A nanobody against a Methylobacterium DUF4174 domain

The binder covered an alanine-rich helical surface on a DUF4174 domain-containing protein from an unclassified Methylobacterium, along with the edges of neighbouring loops. All structures and binding effects here were computed rather than measured, and may be mistaken.

Target sequence: MIRGFLLTMAVFLAGTGARAADDPLGAHRWAHRVVVISAPATDDSRLLAQRAALAALPDALRARDLVVLEAVGAEAPARRLRESLKLPPDTFRVVLVGKDGEAKRIAAEPLPVEALFSTIDAMPMRRDEAKRRGEIGR

Starting nanobody: QVQLVESGGGLVQAGGSLRLSCAASGSTFSINPMGWYRQAPGKQRDFLAVISRGGSTYYADSVKGRFTISRDNAKNTAYLQMNSLKVEDTAVYYCAAGVKTPPLTYYWGQGTQVTVSS

In silico complex, binder last:
Amino acid sequence: MIRGFLLTMAVFLAGTGARAADDPLGAHRWAHRVVVISAPATDDSRLLAQRAALAALPDALRARDLVVLEAVGAEAPARRLRESLKLPPDTFRVVLVGKDGEAKRIAAEPLPVEALFSTIDAMPMRRDEAKRRGEIGR
Amino acid sequence: QVQLVESGGGLVQAGGSLRLSCAASGSTFSINPMGWYRQAPGKQRDFLAVISRGGSTYYADSVKGRFTISRDNAKNTAYLQMNSLKVEDTAVYYCAAGVKTPPLTYYWGQGTQVTVSS
Repeated sequence: MIRGFLLTMAVFLAGTGARAADDPLGAHRWAHRVVVISAPATDDSRLLAQRAALAALPDALRARDLVVLEAVGAEAPARRLRESLKLPPDTFRVVLVGKDGEAKRIAAEPLPVEALFSTIDAMPMRRDEAKRRGEIGR
Repeated sequence: QVQLVESGGGLVQAGGSLRLSCAASGSTFSINPMGWYRQAPGKQRDFLAVISRGGSTYYADSVKGRFTISRDNAKNTAYLQMNSLKVEDTAVYYCAAGVKTPPLTYYWGQGTQVTVSS
């Protein structure tokens, strides 16, 4: 099987950084931009709105190497993610994290997808990526 | 697992009103949330409104005060009441429903056309 063959040939590199569950932001560094959605509860309407807006445009997310992470509720993984970004535990926040691991934009209300993409598309690294990939006017 | 059917679209004069319905069928027990979107020709699909199973709502700024989302959990149906319609509201309107599965999955309807004439 090609996947099984790749498993044996690719030899999982033991000790090659943290698993996504242990350091979810670090796992994306230099590979993806990250939208982190922090909310106090699973039924927070701002969380639901931000999720829904992003879910409508999967190709546009992929073109920008953009992934979504969530810190919802009071469980330890959510607390750790919020603490790593210095986010309050009891209110909504959305954060755009660049490929360099730095927070580029923080908002207290859901970001319109246009605003999110405009912020990304203004980055020099994003413009260089689009040129190398032949993506113009995206 | 979930099918969504929008209805209630049509032609309306500017300033008029329409009420859209979205009926969900299939494995509907775990639906949360339901939402409305629209797509005009040559544009990307825009978020309009979302409602949780518990009734919490959020609206895009472009429709706040004019559109109202509601739902009937017993009928697995969401509604969009659209008032004070403008020509700019002309679009295909889509319903979406989120189902909490690993991962969270969104289901979409086929869309219903709304045309606002001046």

Numbering is sequential along each chain, not an antibody scheme. Initially, the binder's framework residues Y37, F47 and W108 covered target A49, A52, A53 and A56, with CDR2 toward target S45 and CDR3 beside target R51 and A55. Each mutant was built on, and compared with, the best design so far, called the reference.

Mutant 1. Y106->F, in CDR3, was predicted to bind more loosely than the reference. The tyrosine had rested on target A52 and A55, whereas the mutant could not be placed reliably. Phenylalanine keeps the ring, suggesting that the hydroxyl mattered, although no hydrogen bond explained why.

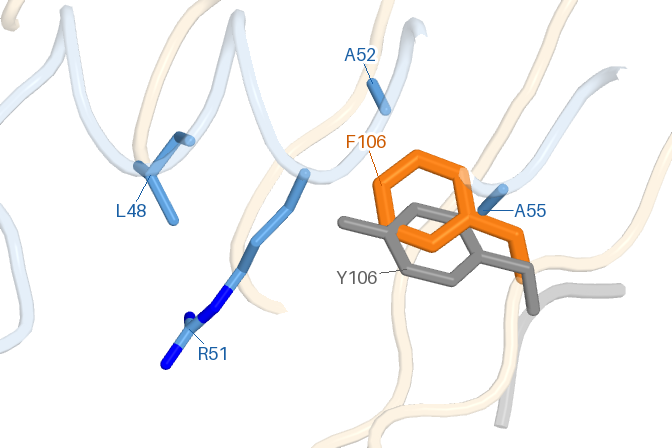
Y106->F near target L48, R51, A52 and A55, with the old side chain gray, the new one orange and target residues blue. Each close-up shows one of several predicted models, with close polar atoms joined by dashes; the discussion ignores those that don't recur across predictions.

Mutant 2. S56->Q, in CDR2, was expected to weaken the complex. The serine had only grazed target D43 and S45, and glutamine left the binding position uncertain. A longer side chain may fit poorly here, but such faint contacts explained little.

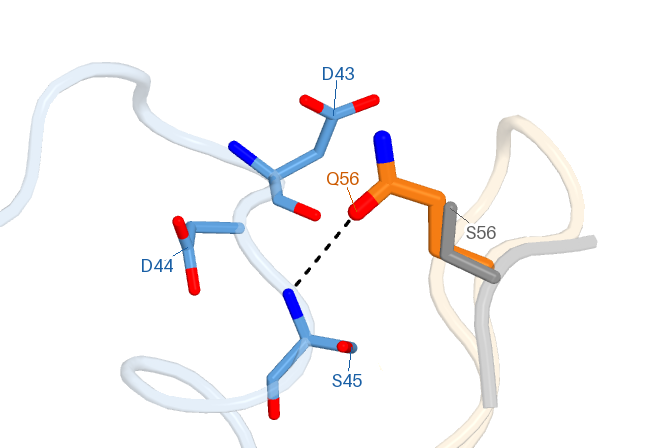
S56->Q near target D43, D44 and S45.

Mutant 3. The CDR2 substitution T57->N was modelled as strongly stabilizing for binding and became the reference. Threonine had made a backbone hydrogen bond to target S45, which asparagine merely brushed. These contacts did not explain the gain; asparagine may have suited the local backbone shape better.

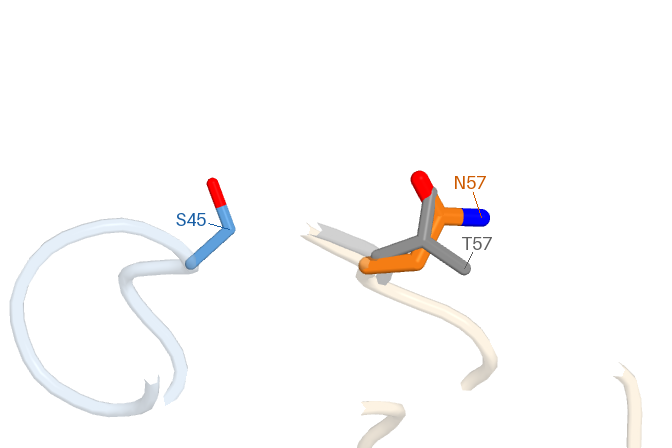
T57->N near target S45, with the old binder superposed on the new pose.

Mutant 4. S52->W and Y58->W were made together in CDR2, and predicted binding declined steeply. Binder S52 had skimmed target L48, while Y58 had lain against target S45, R46, A49 and P110 and hydrogen-bonded to target E109. No dependable arrangement emerged. Added bulk or the lost tyrosine hydroxyl could have been responsible.

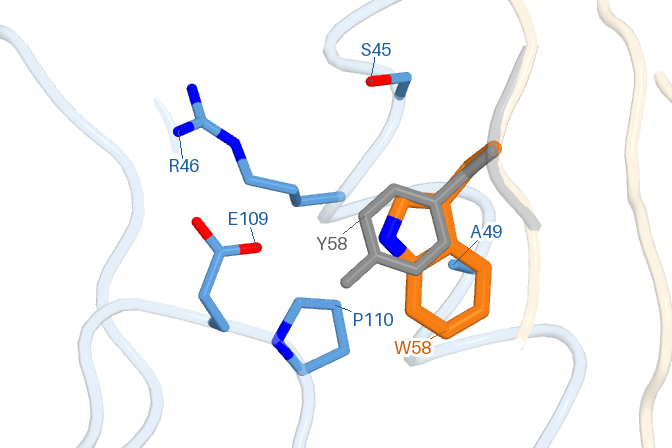
Y58->W near target S45, R46, A49, E109 and P110, superposed on the reference pose.

Mutant 5. P33->L in CDR1 with Y106->I in CDR3 was judged likely to be very detrimental to binding. P33 had been marginally in touch with target L48, and Y106 had covered target A52 and A55. The mutant's placement was unresolved, and the two effects could not be separated.

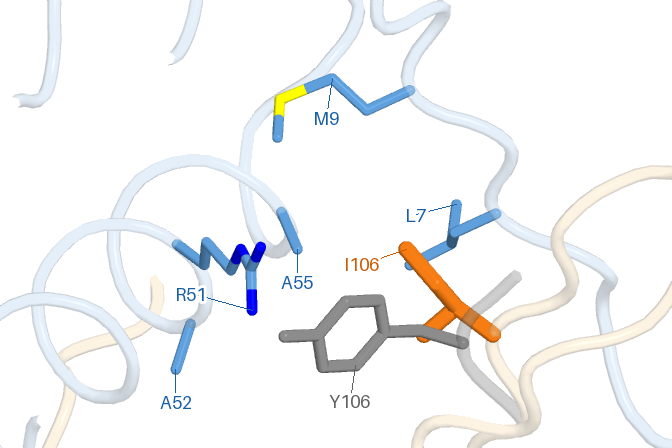
Y106->I near target R51, A52 and A55, superposed on the reference pose.

Mutant 6. Y58->L with Y106->S was predicted to bind far more loosely. This removed the rings lying on target A49 and P110 on one side and A52 and A55 on the other, and no convincing complex formed. Alanine-rich surfaces offer little relief, so broad side chains may be needed to cover them.

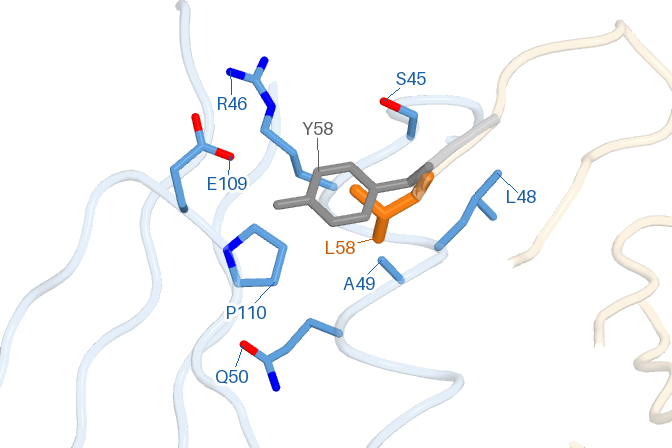
Y58->L near target S45, R46, A49, E109 and P110, superposed on the reference pose.

Mutant 7. P33->A in CDR1 with L104->T in CDR3 was expected to strengthen the complex, and both were carried forward. Alanine, like proline, just reached target L48. Threonine settled against target R51, which leucine had only grazed, and binder Y106 gained contact with that arginine too. A smaller, more polar neighbour may have suited R51, but neither substitution was tested alone.

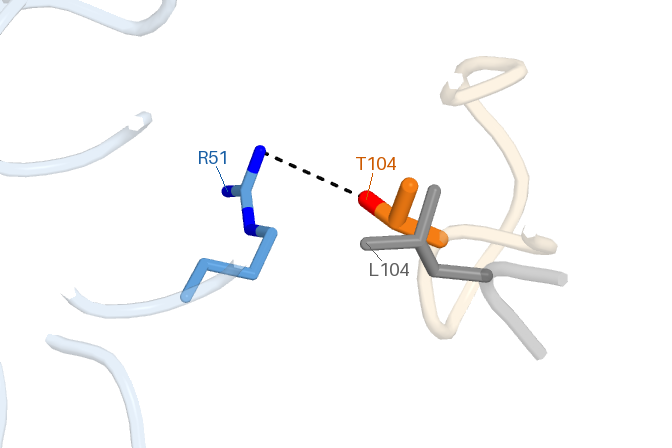
L104->T beside target R51.

Mutant 8. Y58->L alone was modelled as strongly destabilizing for binding. Tyrosine had spanned target S45, R46, A49 and P110 and bonded to E109; leucine gave no reliable pose. Hydrophobicity without the ring and hydroxyl was apparently insufficient, and this substitution could have accounted for much of the loss in mutant 6.

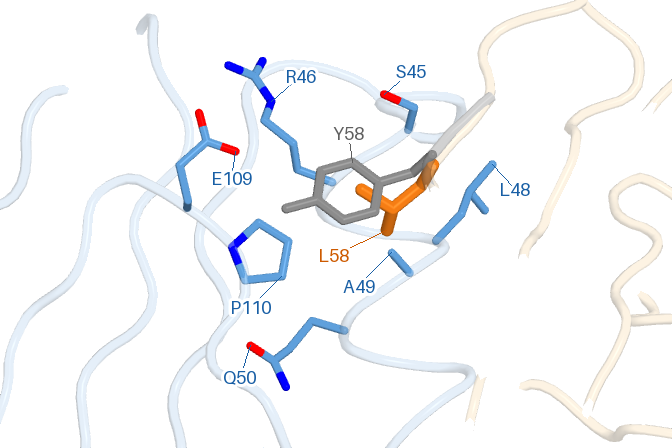
Y58->L among target S45, R46, A49, E109 and P110, superposed on the reference pose.

Mutant 9. V50->H and N57->R were introduced in CDR2, and predicted binding fell sharply. V50 had nestled against target L48 and A49, with N57 at the fringe of target S45. The mutant's orientation was uncertain. Histidine may have been too large and polar for that greasy patch, though the arginine could also have contributed.

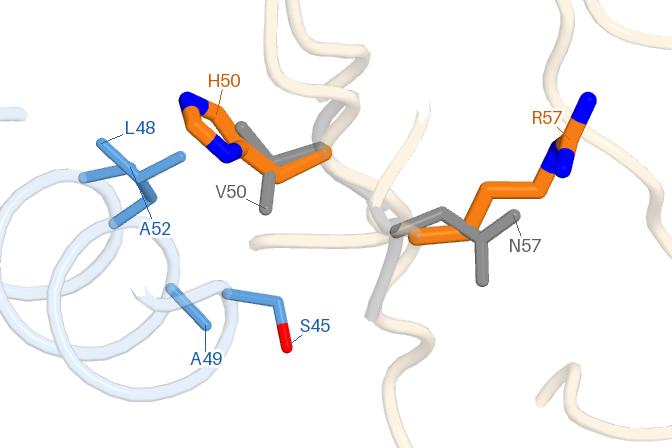
V50->H and N57->R near target S45, L48, A49 and A52, superposed on the reference pose.

Mutant 10. S56->P was likely, by prediction, to harm binding greatly. The serine's light contacts with target D43 and S45 gave way to an unresolved complex. Proline may have distorted CDR2, and together with mutant 2 this suggested a preference for a small, polar residue.

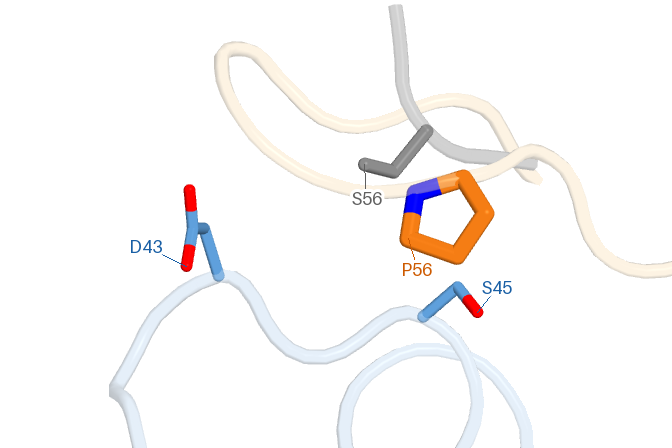
S56->P near target D43 and S45, superposed on the reference pose.

Mutant 11. S52->L with S56->A was predicted to be much looser than the reference. These binder serines had only skirted target L48 and target D43 and S45, respectively, yet replacing them left no trustworthy pose. The contacts did not account for so large a loss; either hydroxyl might have supported the loop.

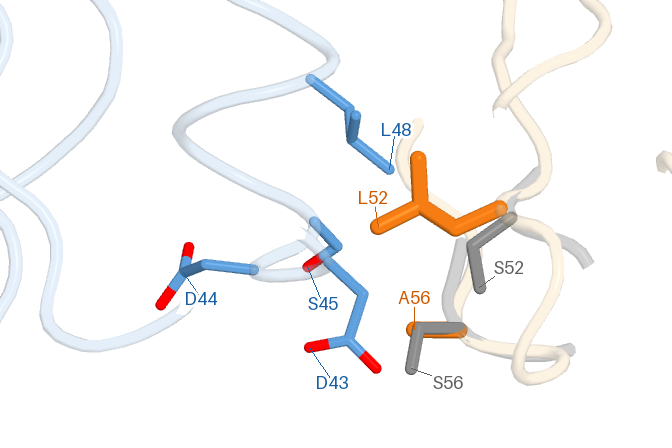
S52->L and S56->A near target D43, S45 and L48, superposed on the reference pose.

Mutant 12. N32->V in CDR1 with Y106->L was expected to weaken the complex substantially. N32 had made no persistent contact, whereas Y106 had covered target R51, A52 and A55. The mutant could not be positioned with confidence. Losing the tyrosine was a plausible cause, but an effect on CDR1 remained possible.

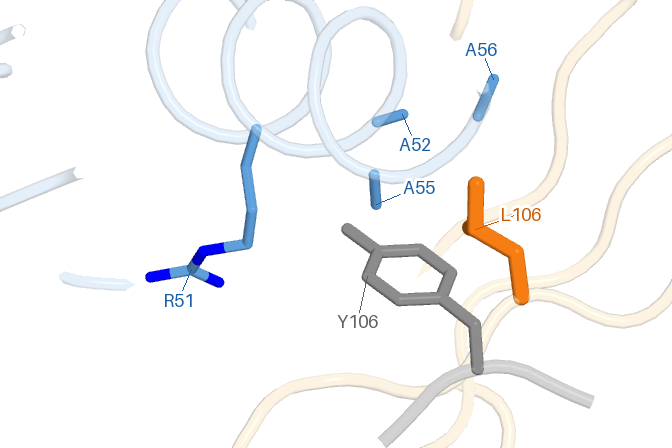
Y106->L near target R51, A52, A55 and A56.

Mutant 13. N57->D with Y106->T was modelled as highly destabilizing for binding, with no clear pose. Threonine probably lacked the tyrosine's reach across target R51, A52 and A55. Aspartate also added charge where asparagine had brushed target S45, and its share of the loss was unknown.

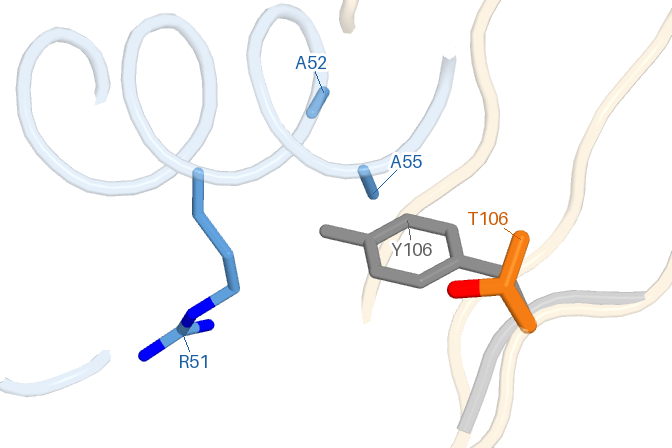
Y106->T near target R51, A52 and A55, superposed on the reference pose.

Mutant 14. Y58->S was made alone, and predicted binding declined greatly. Serine retained contact with target A49 but lost S45, R46, P110 and the hydrogen bond to E109. Binder V50 also traded target A49 for A52. A hydroxyl evidently could not do the job without a ring to carry it outward.

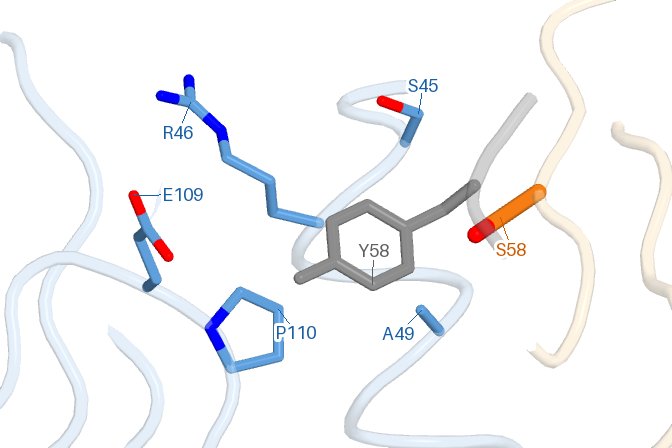
Y58->S near target S45, R46, A49, E109 and P110.

Mutant 15. Y106->I alone was computed to be very detrimental to binding. Tyrosine's coverage of target R51, A52 and A55 was replaced by an uncertain placement, so this substitution could suffice to explain mutant 5. Since phenylalanine had also fared worse, both ring and hydroxyl seemed to matter.

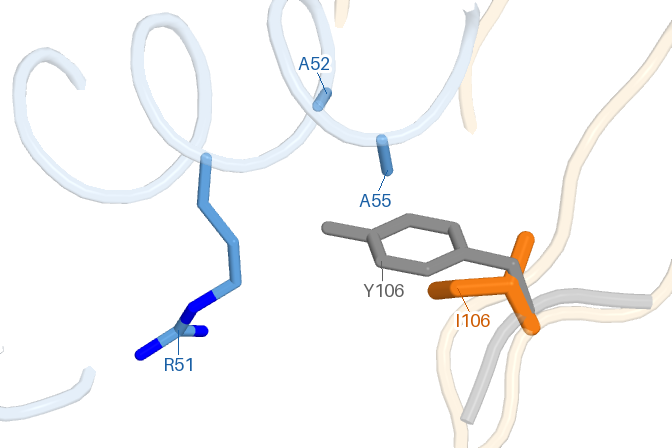
Y106->I near target R51, A52 and A55, superposed on the reference pose.

Mutant 16. Y58->R was predicted to bind far more loosely, and yielded no settled complex. Arginine could in principle pair with target E109, but it would put positive charge beside target R46 and give up the ring against A49 and P110. Tyrosine's combination of shape and polarity appeared hard to replace.

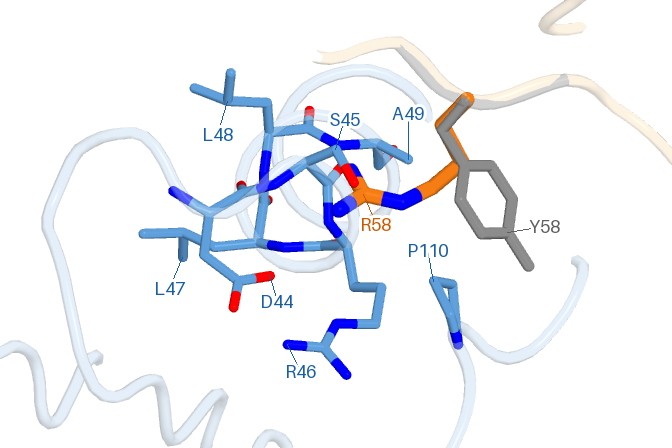
Y58->R near target S45, R46, A49 and P110, superposed on the reference pose.

Mutant 17. G98->E, in CDR3, was expected to strengthen the complex and was kept. Glycine had made no lasting target contact, while glutamate lay against target R51 and formed a salt bridge with it. The gain probably came from giving that positive charge a partner without displacing binder Y106.

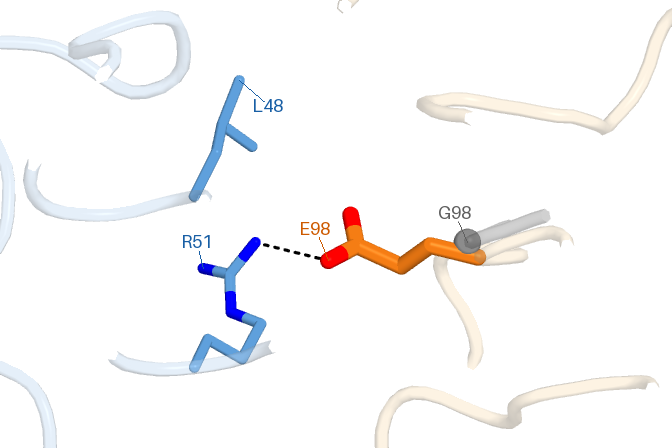
G98->E near target L48 and R51.

Mutant 17 was the best design overall, carrying P33->A, T57->N, G98->E and L104->T. Its interface was modelled with confidence, and its predicted binding was far better than that of the starting nanobody.

Final nanobody: QVQLVESGGGLVQAGGSLRLSCAASGSTFSINAMGWYRQAPGKQRDFLAVISRGGSNYYADSVKGRFTISRDNAKNTAYLQMNSLKVEDTAVYYCAAEVKTPPTTYYWGQGTQVTVSS

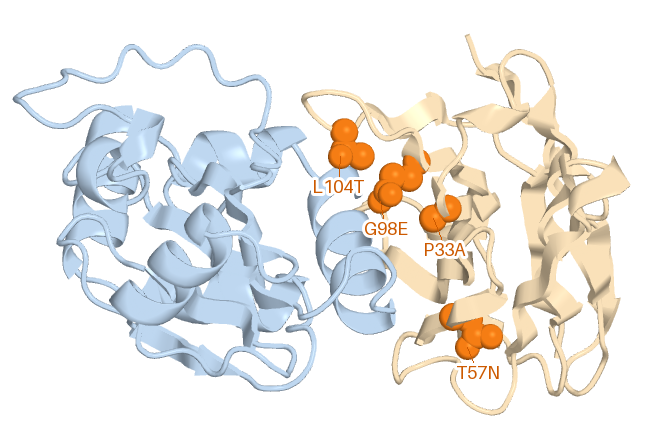
The final complex, with the target pale blue, the binder pale orange and side chains that differ from the start shown as orange spheres.

The predictions favored broad coverage of the target's alanine-rich helix, with polar partners at its edges. Two binder tyrosines appeared central: Y58 across target S45, R46, A49 and P110, bonding to E109, and Y106 across target R51, A52 and A55. Between them, compact, hydrophobic V50 met target L48 and A49. The binder's framework Y37, F47 and W108 covered more of the alanines, with Y37 hydrogen-bonding to the backbone of target A52, although these positions were never varied.

The predictions also favored an acid at binder position 98 for target R51, asparagine over threonine at 57, and A33 with T104 as a pair. They disfavored every tested replacement of either tyrosine, and every mutant that altered binder S52, S56 or V50, though only S56 was changed alone among those three. Two like-charge pairings remained as untested, possible liabilities: binder K100 near target R51, and binder D46 near target E114.